The target was a protein of the MmcQ/YjbR family, annotated as DNA-binding, and the binder was a nanobody. The site combined acidic helices and loops, a few nonpolar side chains and the target's C-terminal tail. Every structure and binding outcome here was computed, and none was measured.

Target sequence: MPLNSDDARRIALALPGAFEKLAWGLPTFRVEGGKVFASLDDSDTVLGVKCPQEDRAELIAAEPEKFFLREGHDDRYPWLRVRLGALDDEQELAAILADSWRQAAPKRLVAEHPETGSM

Starting nanobody: QVQLAESGGGLVQPGGSLRLSCSASGGSSYFLSMGWYRQAPGKQRELVASITTTSSGRTNYADSVKGRFTISRDNVEKRVYLEMNNLKPEDTAVYYCNAKKLSASYWGQGTQVTVSS

Predicted starting complex, target first:
């Protein structure tokens, strides 16, 4: 079965210190003491995650069916859009969310969970 | 501390074959993909082949190597291989193993492949 927003929500909220908060009526996933590490769009099919600008171009070039940018919005920010239905398996989704969490979480929390986001 | 180690490079005549190997060690080591890039003198590094480490195992190849090179993996030993057949002088380059996570990319030290008479 293709992955969906319920899978993303479940995996995101299992990460240390994670909680959900609506922003402009849309789900965002945040870490206590840190920043936003994920979001779901209004179609409920696209996940947004933190990804450095220098790393995302190769991901998009390699797998454009999975990864893309919203032109005009994401160009200046370290963000990447992920089509949930195009992901291969739950382990891939978990790795993406954990990596984004590691970028957003306070350094102390990251140090307490060396397996999370360490891929 | 992810570390990548390449092996299998060398000198070969045109039309010959080589098999490159790369192993990953350190860290929890779940990667989104692994692959091979190459860089010839005076040129930019270019993708040769990649394979996703997910259940699909999807492969991508540069047009210049399609039909001649094959990438494969062994997820148990966290290895990736590049079988290079019908080698041409144009394939001469340093070949680098690469592994990607969402926020990081890791590179080996490179292994020289030289295709010459």
């Amino acid at each position: 079965m293709p992955l969906n927003s319920d899978d993303a929500r479940r995996i995101a909220l299992a990460l240390p210190g994670a909680f959900e908060k609506l922003a402009w009526g849309l789900p965002t996933f945040r870490v206590e003491g840190g920043k936003v590490f994920a979001s779901l769009d209004d179609s409920d099919t696209v996940l947004g995650v933190k990804c450095p600008q220098e790393d995302r171009a190769e991901l998009i070039a390699a797998e454009p069916e999975k990864f893309f940018l919203r032109e005009g919005h994401d160009d200046r920010y370290p963000w990447l859009r992920v089509r949930l239905g195009a992901l291969d398996d739950e382990q891939e989704l978990a790795a993406i969310l954990a990596d984004s969490w590691r970028q957003a979480a306070p350094k102390r929390l990251v140090a307490e969970h060396p397996e999370t986001g360490s891929m | 501390q992810v570390q990548l180690a390449e092996s299998g490079g060398g000198l070969v005549q045109p039309g010959g074959s080589l098999r490159l190997s790369c192993s990953a060690s350190g860290g929890s080591s779940y990667f989104l993909s692994m692959g091979w890039y190459r860089q010839a003198p005076g040129k930019q590094r270019e993708l040769v082949a990649s394979i996703t480490t997910t259940s699909s195992g999807r492969t991508n190849y540069a047009d210049s190597v399609k039909g001649r090179f094959t990438i494969s993996r062994d997820n148990v030993e966290k290895r990736v291989y590049l079988e290079m057949n019908n080698l041409k002088p144009e394939d001469t380059a340093v070949y680098y193993c690469n592994a990607k996570k969402l926020s990081a990319s890791y590179w080996g030290q490179g292994t020289q492949v030289t295709v010459s008479s």

Residues are numbered sequentially along each chain, not by an antibody scheme. Of the binder's three binding loops, CDR1 initially lay against the helix bearing target Glu92 and Ile96, CDR2 faced Glu63, Glu65 and Asp88, and CDR3 reached Val49, Cys51 and Asp99. Each candidate made swaps in the best design so far.

## Candidate 1: position 105

The swap p.Ser105Gly removed a CDR3 side chain that grazed target Asp55 and Glu58. With it, the binder's predicted hold loosened, and it was dropped. Glycine made no steady contact, and binder Tyr30 lost packing against Gln91 and Glu92. Added loop flexibility may have been responsible.

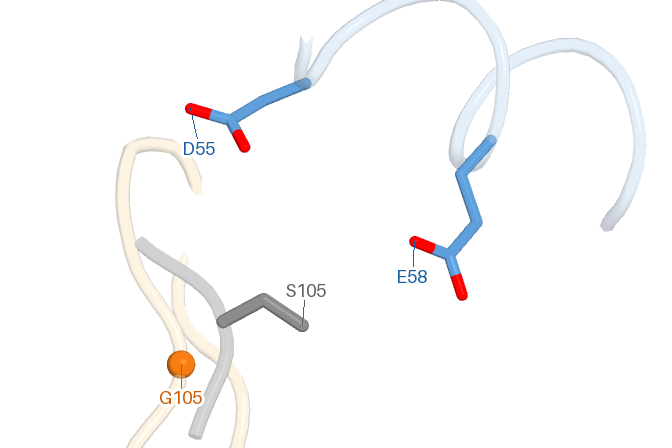
The swap p.Ser105Gly near Asp55 and Glu58, with the old side chain gray, the new one orange and target residues blue. Throughout, dashed lines are the polar contacts of just the one model drawn; only those that persist from model to model count as bonds in the text.

## Candidate 2: position 30

In CDR1, p.Tyr30Phe replaced a tyrosine that lay against target Gln91, Glu92 and Ala95 and hydrogen-bonded to the Glu92 backbone. In the model, binding appeared no better or worse, so tyrosine stayed. Phenylalanine kept the packing without the bond, suggesting that the ring mattered more than its hydroxyl.

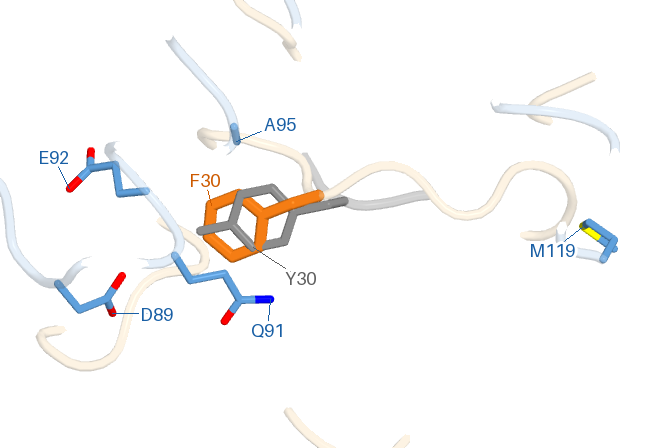
The swap p.Tyr30Phe beside target Gln91, Glu92 and Ala95.

## Candidate 3: position 55

The CDR2 swap p.Ser55Ala changed a serine hydrogen-bonded to target Asp89. Once it was made, the binder was expected to grip about as tightly as before, and serine remained. Alanine had no lasting contact, so those bonds probably added little, as is common where water competes for them.

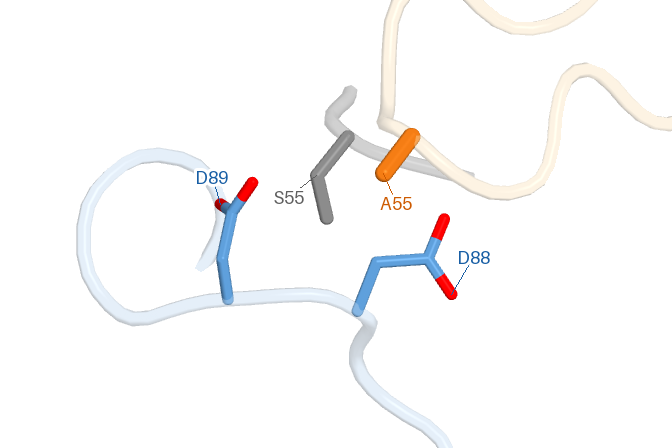
The swap p.Ser55Ala near target Asp88 and Asp89.

## Candidate 4: position 33

In CDR1, p.Ser33Leu enlarged a residue with no steady target contact. The predicted hold tightened, making this the best design so far. Leucine rested on target Ala62, while binder Leu32 reached Leu59, Thr52 met Glu63, and Lys101 formed a salt bridge with Asp99. Covering the nonpolar patch at Leu59 and Ala62 probably helped.

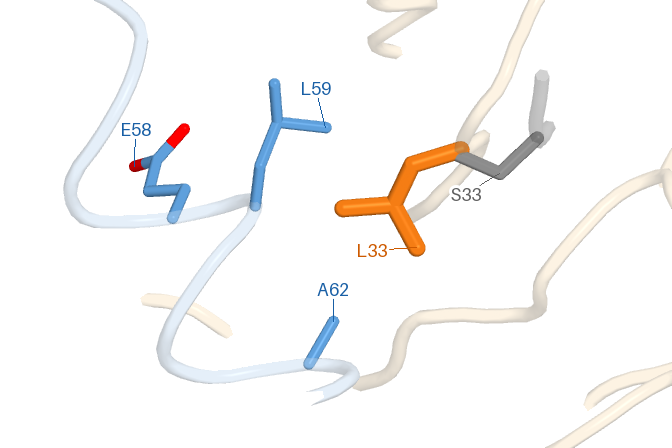
The swap p.Ser33Leu beside target Glu58, Leu59 and Ala62.

## Candidate 5: positions 29, 55 and 56

This candidate combined p.Ser29Val, p.Ser55Thr and p.Ser56Arg. Ser29 had brushed the target's tail, Ser55 had skimmed Asp88 and Asp89, and Ser56 had hydrogen-bonded to Asp88. Modelled binding seemed unchanged, and none was kept. Val29 packed on Met119, Thr55 grazed Asp89, and Arg56 formed a salt bridge with Asp88. New contacts thus did not guarantee a gain.

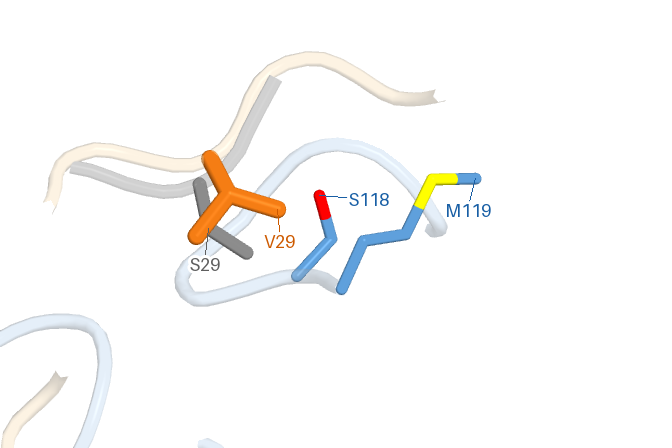
The swap p.Ser29Val near target Ser118 and Met119.

## Candidate 6: positions 28, 29 and 52

Next came p.Ser28Asp, p.Ser29Ile and p.Thr52Ala. Ser28 had packed on target Met119 and shared a backbone hydrogen bond with it, Ser29 had brushed the tail, and Thr52 had rested on Glu63. The predicted grip roughly matched the best design so far, which stood. All three replacements made only glancing contact, while binder Leu33 gained packing on Leu59, perhaps offsetting the losses.

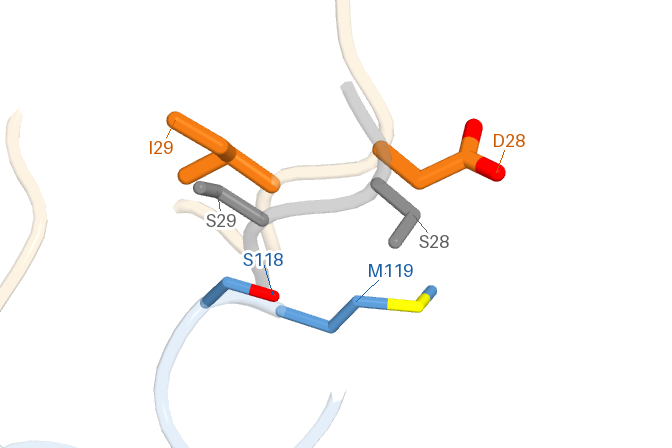
The swaps p.Ser28Asp and p.Ser29Ile near target Ser118 and Met119.

## Candidate 7: positions 54, 58 and 105

Here p.Thr54Val, p.Arg58Gly and p.Ser105Asp came together. Thr54 had bonded to target Asp88 and packed on it and Glu92, Arg58 had paired with Glu65, and Ser105 had grazed Asp55. The computed hold loosened, and the set was discarded. Val54 kept only its Asp88 packing, Gly58 lost the salt bridge, and Asp105 sat near the like charges of Asp55 and Glu58. Making the binder more negative plausibly suited this acidic surface poorly, though no single swap could be blamed.

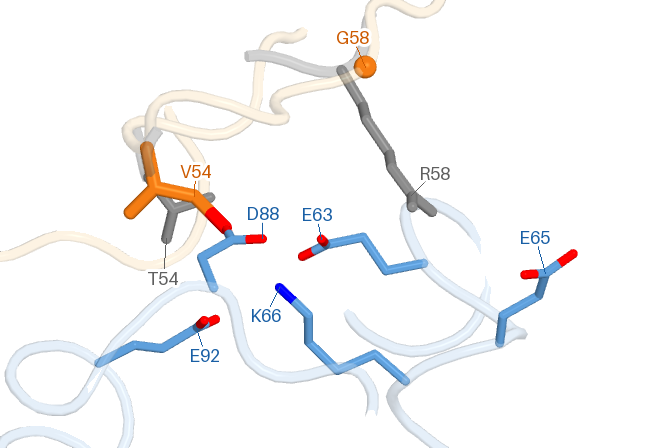
The swaps p.Thr54Val and p.Arg58Gly near target Glu63, Glu65, Asp88 and Glu92.

## Candidate 8: position 28

The swap p.Ser28Thr added a methyl group to the serine that packed on and bonded to target Met119. Binding appeared neither better nor worse in the model, so serine stayed. Threonine merely brushed the tail, while binder Lys101 gained a bond to the Ser118 backbone. The tail seemed able to trade partners cheaply.

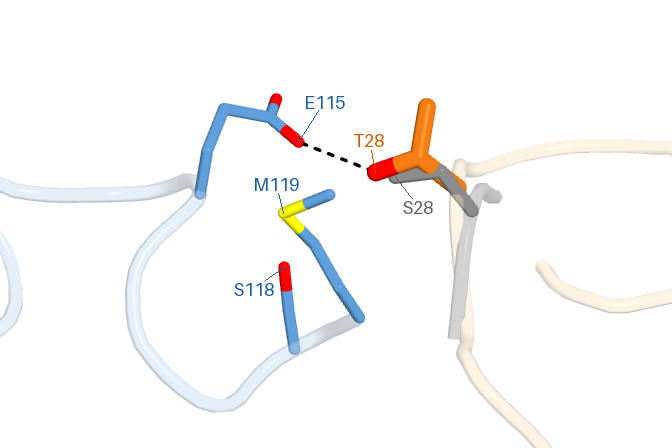
The swap p.Ser28Thr near target Glu115, Ser118 and Met119.

## Candidate 9: positions 101, 102 and 105

CDR3 received p.Lys101Ser, p.Leu102Ile and p.Ser105Asn. Lys101 had bonded to target Asp99 and the Gly117 backbone, Leu102 had nestled among Val49, Cys51, Ile96, Asp99 and Ser100, and Ser105 had skimmed Asp55. The binder was predicted to grip more loosely, and the swaps were dropped. Ser101 hydrogen-bonded to Asp99 and Asn105 to Glu58, but Ile102 no longer packed on Val49 or Ser100. Isoleucine's earlier branching may have fitted this pocket poorly, although it was never tested alone.

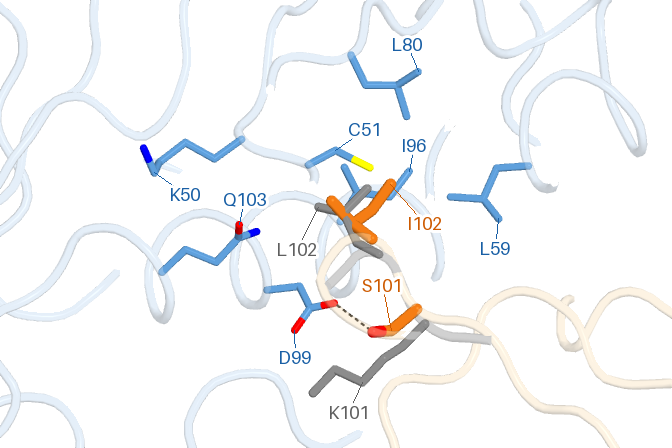
The swaps p.Leu102Ile and p.Lys101Ser near target Cys51, Ile96 and Asp99.

## Candidate 10: position 104

In CDR3, p.Ala104Asn replaced an alanine at the fringe of target Asp55. The predicted hold was unchanged, and alanine remained. Asparagine was just as peripheral, probably leaving its amide in water. Binder Lys101 exchanged its Asp99 salt bridge for packing on Met119.

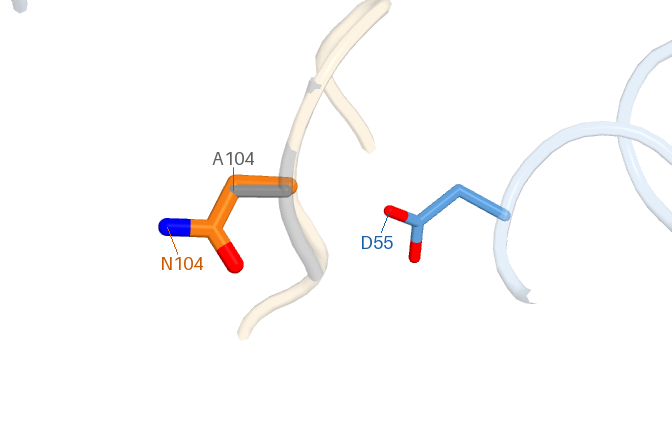
The swap p.Ala104Asn near target Asp55.

## Candidate 11: positions 28, 100 and 101

This candidate joined p.Ser28Thr, p.Lys100Asn and p.Lys101Leu. Ser28 had held target Met119, while Lys100 and Lys101 had formed salt bridges with Glu58 and Asp99, respectively. In the model, the binder appeared better at binding, and all three were carried forward. Leu101 packed on Ala95 and Asp99, Asn100 grazed Met119, and Thr28 had no steady contact. Binder framework residue Val2 took up Met119, and Thr54 left Asp88. Nonpolar packing may have outweighed the lost salt bridges, but this candidate could not apportion the credit.

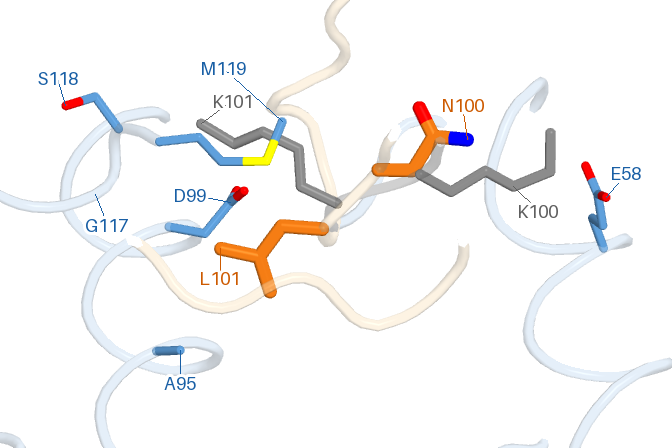
The swaps p.Lys101Leu and p.Lys100Asn near target Glu58, Ala95, Asp99 and Met119.

## Candidate 12: position 56

In CDR2, p.Ser56Arg replaced a serine that now hydrogen-bonded to target Glu63. The expected grip was looser than that of the best design so far, so serine stayed. Arginine lay against Asp88 without a salt bridge, the binder shifted, and its Val2 lost Met119. Arginine had been tolerated in candidate 5, so its cost probably depended on the loop's surroundings.

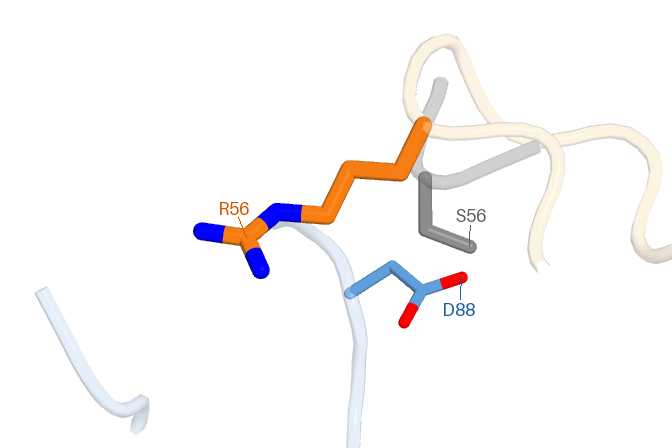
The swap p.Ser56Arg near target Asp88, with the old binder laid onto the new pose.

## Candidate 13: position 50

The CDR2 swap p.Ser50Gly removed a side chain that only skimmed target Glu58. The computed hold stayed about the same, and the swap was not adopted. Glycine made no steady contact, suggesting that this position contributed little.

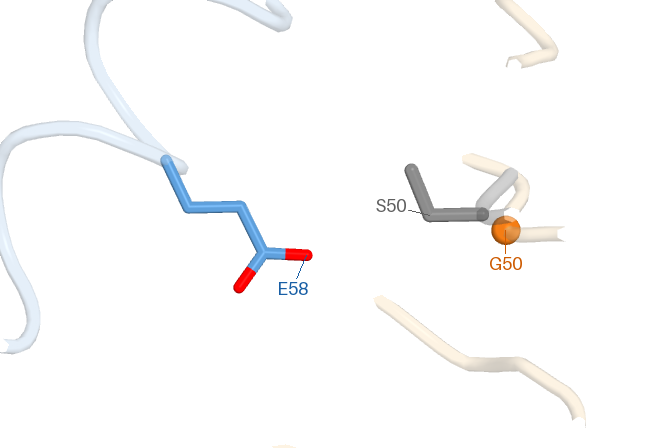
The swap p.Ser50Gly near target Glu58.

## Candidate 14: positions 32, 33 and 54

The swaps were p.Leu32Phe, p.Leu33Val and p.Thr54Ser. Leu32 had packed on target Leu59, Phe67 and Glu92, Leu33 had rested on Glu58, and Thr54 had bonded to Glu63. Modelled binding was far worse, and all were rejected. Phe32 kept Leu59 but otherwise met Ala95 and Ile96, Val33 moved to Ala62, and Ser54 bonded to Asp88. Binder Val2 also lost Met119. Reshaping the adjacent leucines may have spoiled the fit, though the effects could not be separated.

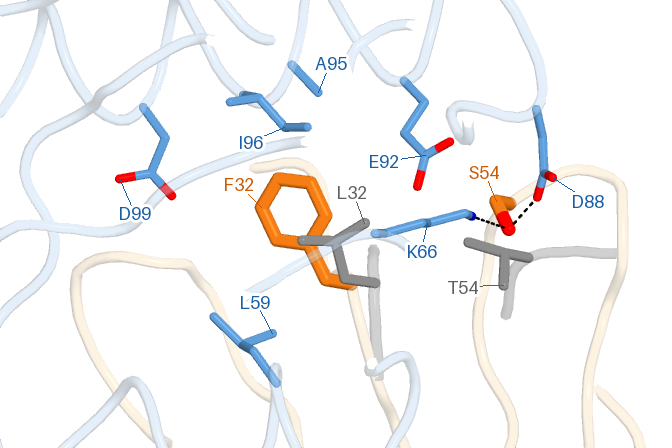
The swaps p.Leu32Phe and p.Thr54Ser near target Leu59, Asp88, Glu92 and Ile96.

## Candidate 15: position 103

In CDR3, p.Ser103Ala changed a serine that packed on target Pro52 and Gln103 and bonded to Asp99 through both side chain and backbone. The binder was predicted to grip more tightly, and alanine was kept. It retained everything except the side-chain bond, so the contacts did not explain the gain. Possibly the hydroxyl had cost more to strip of water than its bond repaid.

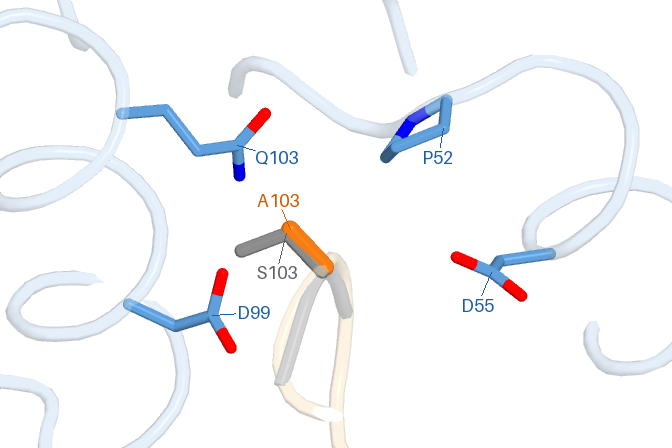
The swap p.Ser103Ala beside target Pro52, Asp99 and Gln103.

## Candidate 16: position 101

The swap p.Leu101Lys restored the original residue in place of the leucine lying on target Ala95 and Asp99. The predicted hold loosened greatly, so leucine stayed. Lysine regained the Asp99 salt bridge, but binder Leu32 lost Phe67 and Glu92, and Thr54 lost its Glu63 bond. This isolated change suggested that nonpolar packing here seated the binder better than a charge pair did.

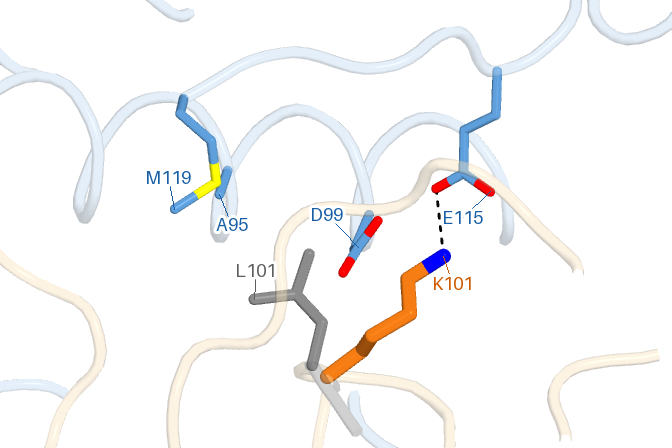
The swap p.Leu101Lys near target Ala95 and Asp99.

## What the predictions favored

The best design overall was candidate 15, carrying p.Ser28Thr, p.Ser33Leu, p.Lys100Asn, p.Lys101Leu and p.Ser103Ala. Its interface was modelled with confidence, and its predicted binding was far better than the starting nanobody's.

Final sequence: QVQLAESGGGLVQPGGSLRLSCSASGGTSYFLLMGWYRQAPGKQRELVASITTTSSGRTNYADSVKGRFTISRDNVEKRVYLEMNNLKPEDTAVYYCNANLLAASYWGQGTQVTVSS

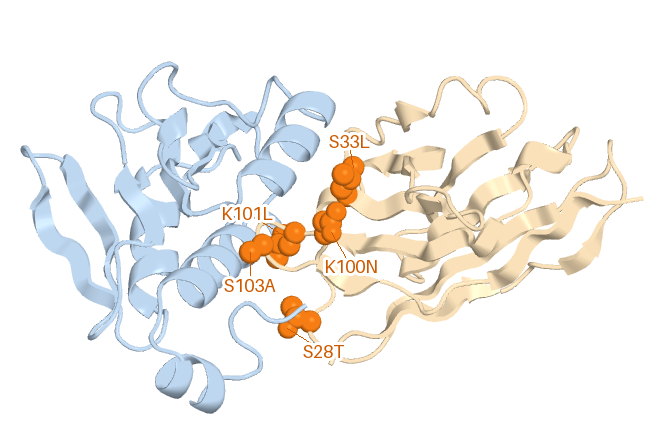
The final complex, with the target pale blue, the binder pale orange and side chains differing from the start as orange spheres.

Despite the acidic site, the predictions favored nonpolar side chains at the center. Single swaps supported binder Leu33, finally against target Glu58, Leu101 over Ala95 and Asp99, and Ala103 beside Pro52 and Gln103. Leu32 against Leu59 and Phe67, and Leu102 among Val49, Cys51 and Ile96, also looked worth preserving, though they were changed only in combinations. Either tyrosine or phenylalanine served at position 30.

Around this core, the favored design bonded to target Asp99 through the backbone of binder residues 102 to 104. Its small hydroxyl-bearing residues at 54 to 56 met Glu63 and Asp88, and its Arg58 paired with Glu65. The predictions argued against lysine at 101, arginine at 56 in the final arrangement, glycine at 105 and, less certainly, a negative charge facing target Asp55 and Glu58.